Scientist: A proline, the first of three in a row, stands out in a loop at this site on the KH-like domain of the GTPase Der from Psychrobacter sp. The binder is an antibody Fv.

The target sequence is FKVSTNRLTQILEDAVAANPPPMSGGRRIKLRYAHLGGHNPPIIVIHGNQTGSLPKSYQRYLENEFRKVFNLEGTPLKVEFKLNT

The starting design is VH: EVQLQESGPSLVKPSQTLSLTCSVTGDSVTSLAWSWIRKFPGNKLEYMGYINSIGSTYYHPSLKSRISITRDTSKNQYYLQLNSVTTEDTATYYCARNSGEYWGQGTSVTVSS VL: DIVLTQSPATLSVTPGDSVSLSCRASQSVSNKLHWYQQKSHESPRLLIKYANTLLSGIPSRFSGSGSGTDFTLSINSVETEDFGMYFCQQIYTDPRTFGGGTKLEIK

In silico complex, binder last:
């Protein structure tokens, strides 16, 4: 399984544009970029501000968007969220 | 194929509340963001706001004190409520998925005494 | 709010002409710019997303270019079905905003 950070970040941007995350603490939650964080299974790591405040239902939305793009190819994957300041 | 259809009154008196319904088929109102957009006489379009997949809303700042967007997931519908209307709210109202990937047919609303 | 200025306001052409429609943003919107067509008595239709990505089913005579503040919709060899209104929309930041439109009409 091989995919560029640029491709993963574009998928993330499209998913956020189609369904924006909620505000938290009066600020919009920003998801900045995505990259591969591991293999077997592939792990997609998403970096942003306030990722710890991201509701679990929205996290599932993002996981499902990546699963749609890649699971059509029969590839299992995990998605992780990290705080980036 | 995703289809949207607006329904509601075509005439509303000033100071009353405009209430519109968007019925959605071919997709869920919880799948993505779902929006209301209006077109004024003179071809000016305004993005009024949306409700996202988890039920969070965004409203245009100029409307924030008088707009409400809600949904009923069991009917697969979402709604616009615009309070205290004036003649300046006369427009064609569209429901749309997110930015405008799919649009309803539009419903013409006149605000007049 | 990001203001989108479309020019010209009206463009009169003969079928077969090639045309360019301009959309200028008051600040950078990256590639986050969509183009819509609206014919009389119809709803808007998305033609181009993200400045240059043509939607499925849209004729290849339509194309988009630009990034940042200056964007162009081009129609190569206008057909009679192309007459109507064209709007740009930025989706870079909320509130999302539309341009004032360009009317493409028969000369």

Colleague: That proline is Pro20. Numbering runs sequentially along each chain, not by an antibody scheme. Binder residues carry VH or VL, and unprefixed ones belong to the target. All structures and binding effects here come from prediction rather than laboratory testing.

The VH loops meet the target from Ala17 to Pro22, along with nearby Pro55, Ser57, Tyr58 and Tyr61. VL reaches the charged Glu13, Asp14 and Arg28. Each mutant is compared with the reference, the best design so far.

Scientist: Is the VH S53P mutant predicted to bind more strongly?

Colleague: No, far more weakly. VH Ser53, in CDR-H2, hydrogen-bonds to Asn19 through both backbone and side chain. Proline has neither a backbone NH nor a hydroxyl, which probably explains why no reliable binding pose emerges.

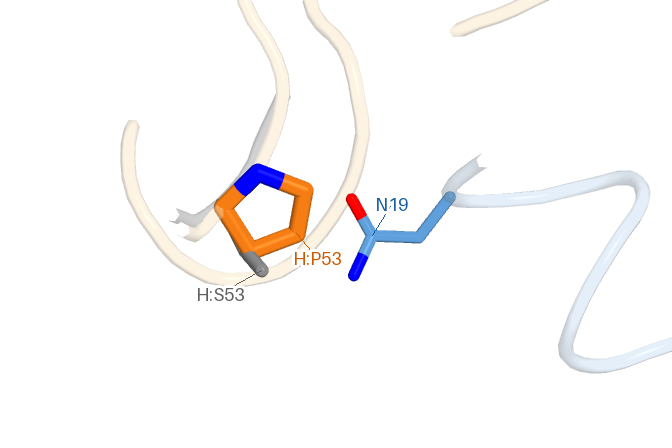
VH S53P near Asn19, overlaid on the reference pose, with the old side chain gray, the new one orange and target residues blue. Each close-up shows one of several predicted models, with close polar atoms joined by dashes; the discussion ignores those that don't recur across predictions.

Scientist: Characterise the effect of VH Y58D + VH N98H + VL D94E.

Colleague: Favourable: predicted binding improves, and this becomes the reference. In CDR-H2, VH Tyr58 only grazes Arg28, whereas VH Asp58 forms a salt bridge with it. In CDR-L3, VL Glu94 rests against Arg28 without the salt bridge that VL Asp94 makes. In CDR-H3, VH His98 lies against Pro20, giving up the asparagine's contact with Ala18 and hydrogen bond to the Ala17 backbone.

VL Arg96 now bonds to that backbone, VH Ser99 replaces VH Leu32 against Ala18, and VH Ile54 loses touch with the target's Tyr58. This mutant alone cannot apportion credit among its swaps.

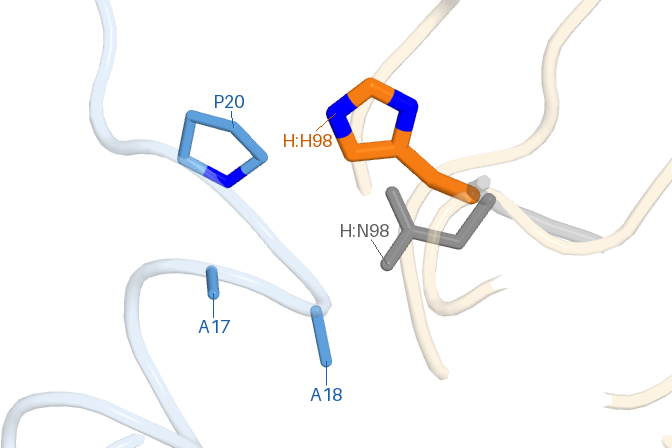
VH N98H beside Ala17, Ala18 and Pro20.

Scientist: Does VH N52F make a better or a worse binder?

Colleague: A much worse one, by prediction. VH Asn52, in CDR-H2, hydrogen-bonds to the backbone of Pro20. Phenylalanine leans on Ala17 and Pro20 instead, and the binder sits differently. Nonpolar contact seems a poor substitute for that bond.

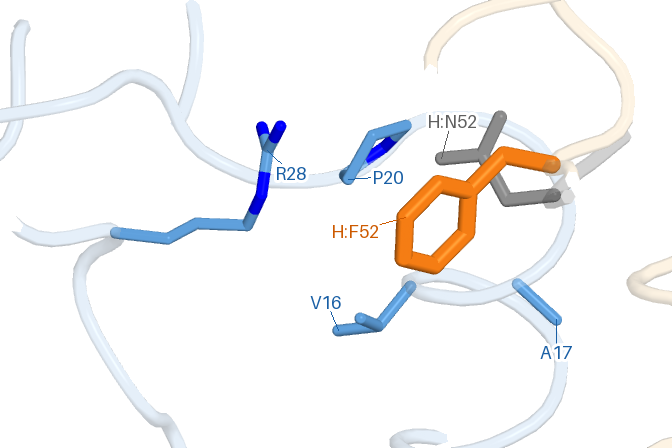
VH N52F near Ala17, Pro20 and Arg28, with the old binder overlaid on the new pose.

Scientist: Suppose VH N52V were present. Would the binder be poorer?

Colleague: Yes, it is predicted to be far poorer, with no dependable pose. Valine is compact but cannot donate the side-chain hydrogen bond either, so bulk alone is unlikely to be the trouble here.

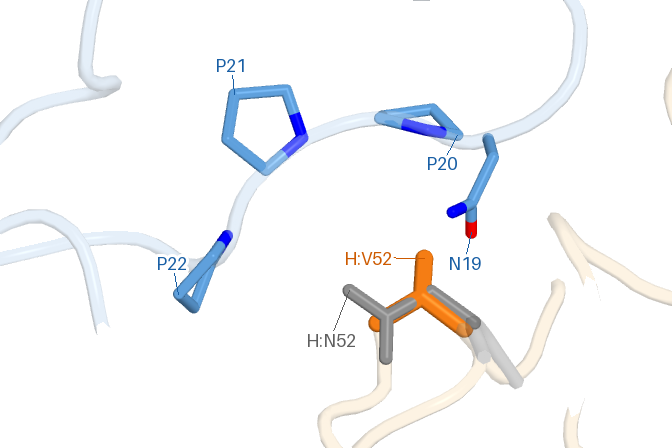
VH N52V beside Asn19 to Pro22, overlaid on the reference pose.

Scientist: What's VH A33L + VH S53T + VH S99I likely to do to binding?

Colleague: Diminish it greatly, the prediction says. In the reference, VH Ala33 of CDR-H1 shares a backbone-to-backbone hydrogen bond with Ala18, VH Ser53 holds Asn19, and VH Ser99 touches Ala18. The mutant finds no convincing pose. Each swap enlarges a small residue, so crowding is plausible, though no single one can be blamed.

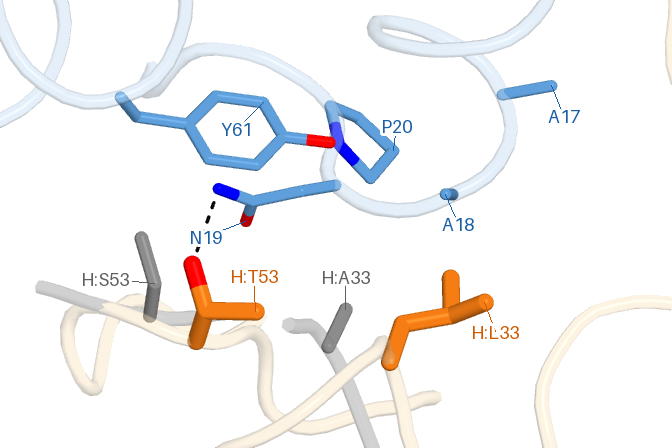
VH S53T and VH A33L with Ala17 to Pro20 and Tyr61.

Scientist: Rate VH L32I + VH S99R + VL R96W as a modification.

Colleague: Very harmful to predicted binding. VH Ile32 trades the leucine's contact with Tyr61 for Ala18 and Asn19. VH Arg99 stays against Ala18 and adds a salt bridge to Asp14, while VL Trp96 merely brushes Ala17, losing the arginine's hydrogen bond.

VH Ala33 gains a bond to Asn19, and VH His98 bonds to the Ala17 backbone and touches Ala18. However, VH Ile54 leaves Pro55 and VL Glu94 leaves Arg28. The new contacts apparently fail to repay the lost ones.

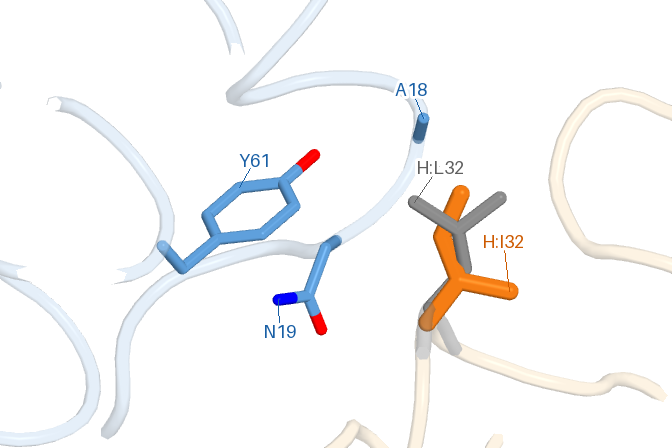
VH L32I with Ala18, Asn19 and Tyr61.

Scientist: Is VH D58Y predicted to strengthen binding?

Colleague: No, it weakens it sharply, leaving no trustworthy pose. Restoring only the original tyrosine removes the charge that pairs with Arg28. That suggests the reference depends on this salt bridge, perhaps because VL Glu94 supplies none.

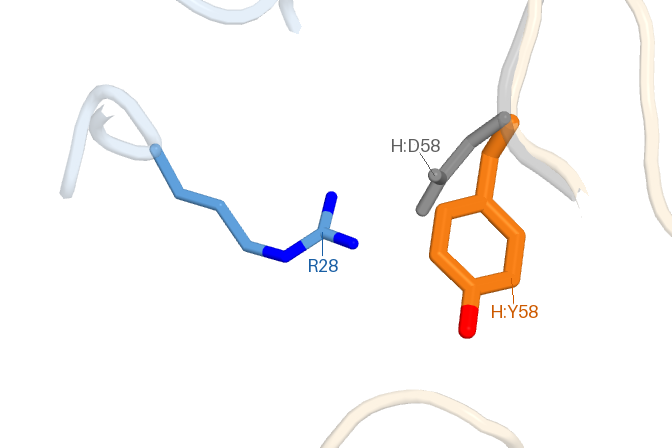
VH D58Y near Arg28, overlaid on the reference pose.

Scientist: How would you characterise VH A33W?

Colleague: Highly unfavourable: predicted binding suffers and no pose is well supported. The backbone bond from VH Ala33 to Ala18 needs the two main chains close together, and a large indole ring probably prevents that approach.

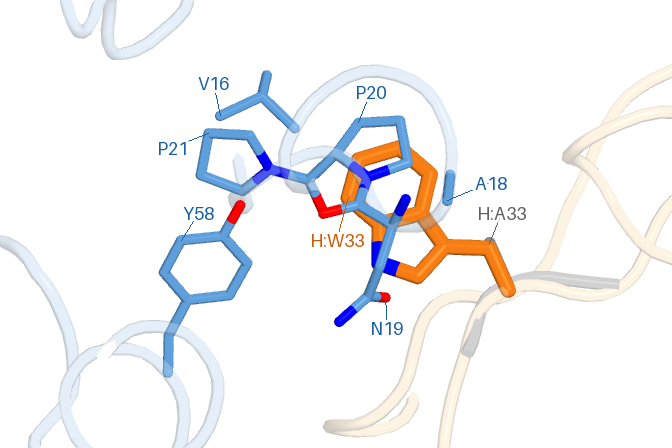
VH A33W near Ala18 to Pro21, overlaid on the reference pose.

Scientist: Is the binder better or worse with VH S31R?

Colleague: Far worse, as modelled. VH Ser31, in CDR-H1, only skims Asn19 and Tyr61, and arginine makes no lasting contact with the target. Those contacts don't explain so large a drop.

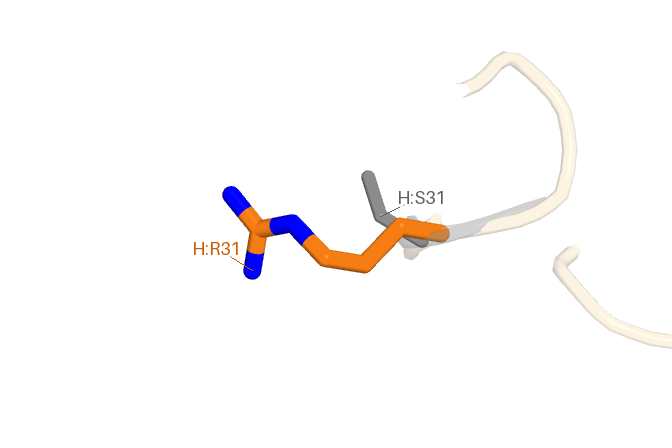
VH S31R, with the old binder overlaid on the new pose and no target residue close enough to draw.

Scientist: Suppose we have VH D58L + VL K49R + VL Y50S. Is it a poorer binder?

Colleague: Yes, a far poorer one is expected, with no credible pose. Leucine cannot form the salt bridge to Arg28. VL Tyr50, in CDR-L2, lies against Asp14 and hydrogen-bonds to it, and serine may be too short to do either. The framework residue VL Lys49 has no consistent contact to lose. The swaps' separate effects are unresolved.

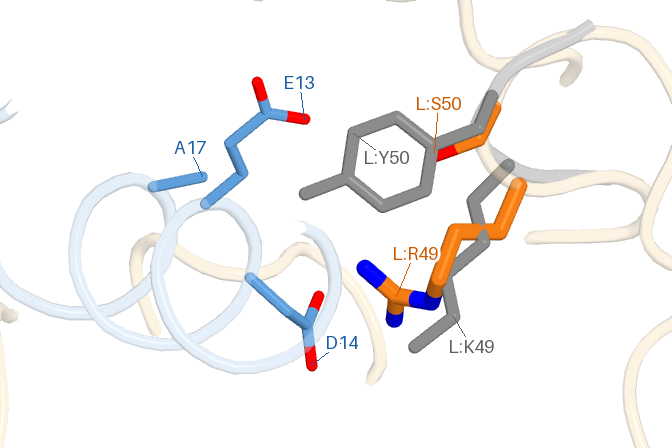
VL K49R and VL Y50S near Glu13, Asp14 and Ala17, overlaid on the reference pose.

Scientist: What's VH H98W likely to do?

Colleague: Reduce predicted binding severely. Tryptophan keeps the histidine's contact with Pro20 and spreads onto Ala17 and Ala18, while VH Tyr50 gains a hydrogen bond to Arg28. But VL Arg96 loses its bond to Ala17, and VL Glu94 comes off Arg28. The larger ring seems to gain surface at its neighbours' expense.

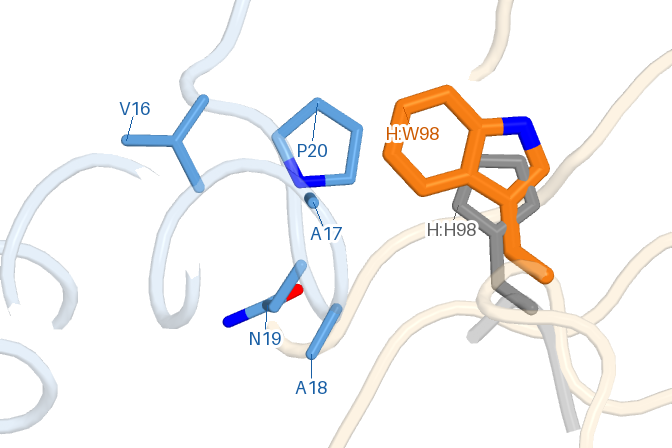
VH H98W beside Val16 to Pro20.

Scientist: How do you rate VH S56R?

Colleague: Strongly harmful, according to the model. VH Ser56, in CDR-H2, nestles against Pro22, and with arginine the pose becomes uncertain. A long, charged side chain may fit badly against that nonpolar ring.

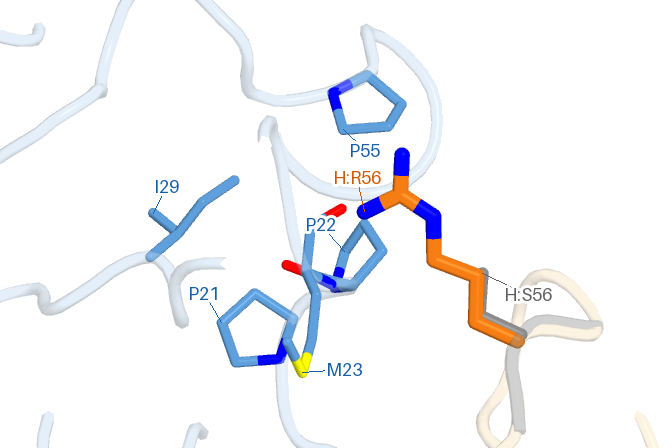
VH S56R near Pro21, Pro22 and Met23, overlaid on the reference pose.

Scientist: Is VH I54G predicted to bind more strongly?

Colleague: No, much more weakly, and without a reliable pose. VH Ile54, in CDR-H2, covers Pro22, Pro55 and Ser57. Glycine removes the side chain that spans this largely nonpolar patch and may also loosen the loop.

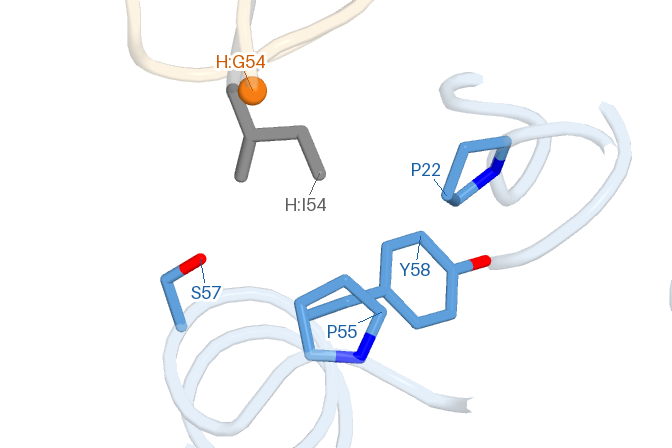
VH I54G near Pro22, Pro55 and Ser57, overlaid on the reference pose.

Scientist: Characterise the effect of VH N52S.

Colleague: Unfavourable: predicted binding falls, though less than with phenylalanine or valine. Serine makes only glancing contact with Asn19 and Pro20. It is polar but apparently too short for the asparagine's backbone bond, so reach seems to matter as well.

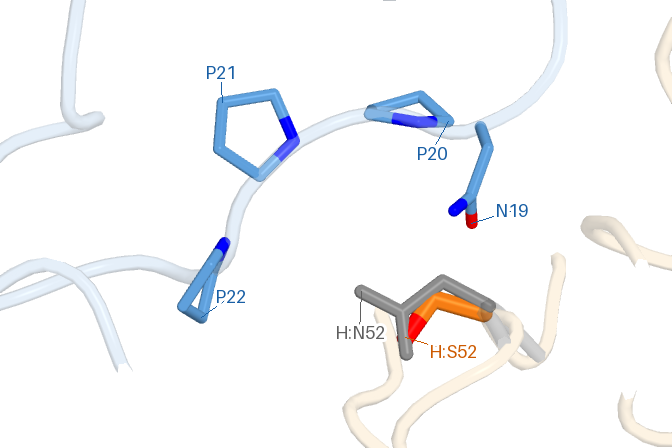
VH N52S beside Asn19 to Pro22.

Scientist: Does VH A33L + VH I54E + VH D58A give a better or a worse binder?

Colleague: A much worse one in the prediction, with no settled pose. Leucine adds bulk beside the backbone bond to Ala18, glutamate brings charge to the patch around Pro22 and Pro55, and alanine cannot pair with Arg28. Any or all could be responsible.

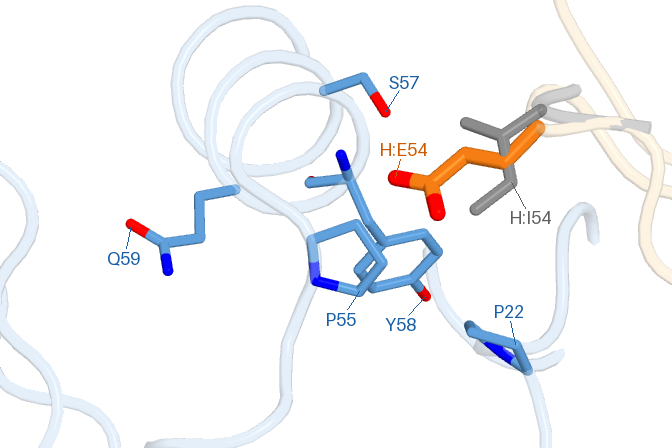
VH I54E near Pro22, Pro55 and Ser57, overlaid on the reference pose.

Scientist: Suppose VL Y50R were present. Would the binder be poorer?

Colleague: No, it is predicted to be better, and it becomes the reference. VL Tyr50 touches Asp14 and offers it a neutral hydrogen bond, whereas VL Arg50 forms a salt bridge. With Glu13 next door on the helix, this acidic surface probably suits a positive charge.

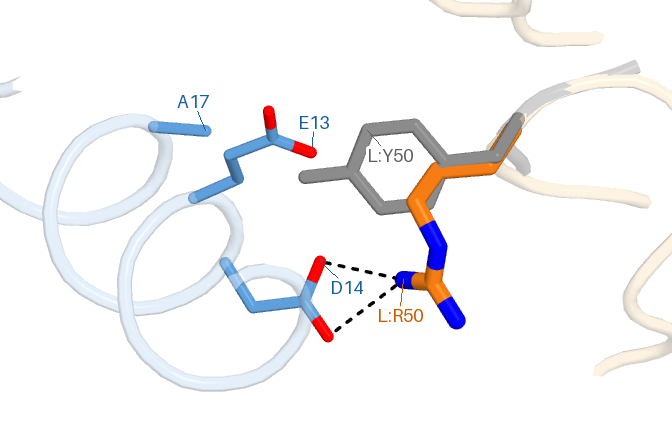
VL Y50R with Glu13, Asp14 and Ala17.

Scientist: What's VH L32I + VL R50E + VL R96K likely to do?

Colleague: Cut predicted binding drastically, leaving no dependable pose. Glutamate puts a like charge opposite Asp14, where repulsion is plausible. The other swaps alter the contact of VH Leu32 with Tyr61 and the bond from VL Arg96 to Ala17, so the cause isn't isolated.

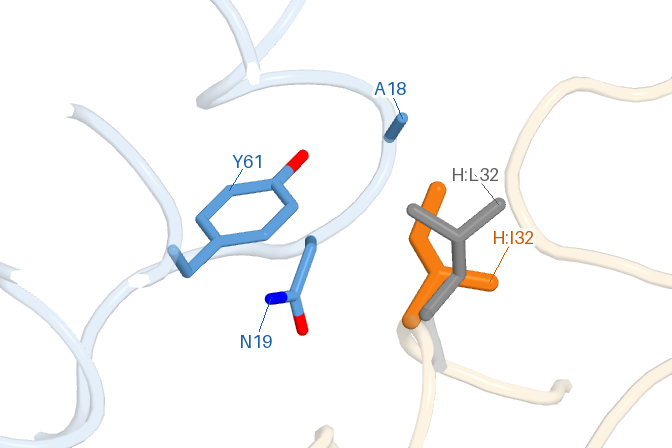
VH L32I near Ala18, Asn19 and Tyr61, overlaid on the reference pose.

Scientist: Which design comes out best overall?

Colleague: The one carrying VH Y58D + VH N98H + VL Y50R + VL D94E. It is predicted to bind far better than the start, and its modelled interface is confident.

Its sequence is VH: EVQLQESGPSLVKPSQTLSLTCSVTGDSVTSLAWSWIRKFPGNKLEYMGYINSIGSTDYHPSLKSRISITRDTSKNQYYLQLNSVTTEDTATYYCARHSGEYWGQGTSVTVSS VL: DIVLTQSPATLSVTPGDSVSLSCRASQSVSNKLHWYQQKSHESPRLLIKRANTLLSGIPSRFSGSGSGTDFTLSINSVETEDFGMYFCQQIYTEPRTFGGGTKLEIK

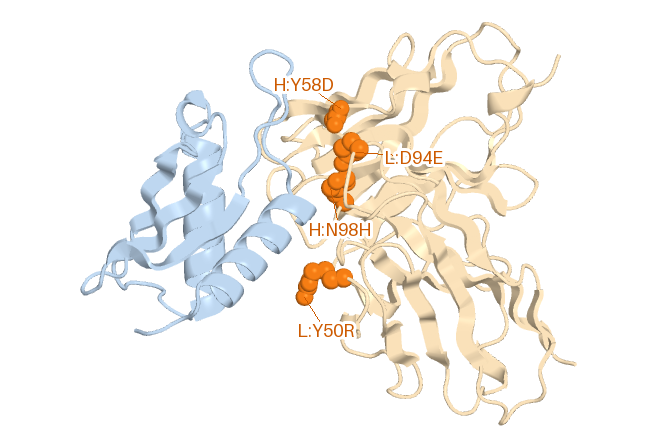
The final complex, with the target pale blue, the binder pale orange and side chains that differ from the start as orange spheres.

Scientist: So what does this target want from a binder?

Colleague: The predictions favor close backbone contact at the centre, with complementary charges on either side. That means a small VH Ala33 against Ala18, VH Ser53 bonding to Asn19, and the amide of VH Asn52 reaching the Pro20 backbone. They favor hydrophobic VH Ile54 over Pro22 and Pro55, a small VH Ser56 beside it, and histidine rather than tryptophan at VH position 98.

On the flanks, they favor acidic VH Asp58 for Arg28 and basic VL Arg50 for Asp14. The best design also keeps VL Lys32 paired with Glu13, VL Arg96 bonded to Ala17, VH Tyr50 on Pro20 and VH Leu32 on Tyr61, though none is tested alone.

They argue against adding bulk near Ala18 and the prolines, placing arginine at VH position 31, removing the charge opposite Arg28, or trading a hydrogen bond to the target's backbone for extra nonpolar contact.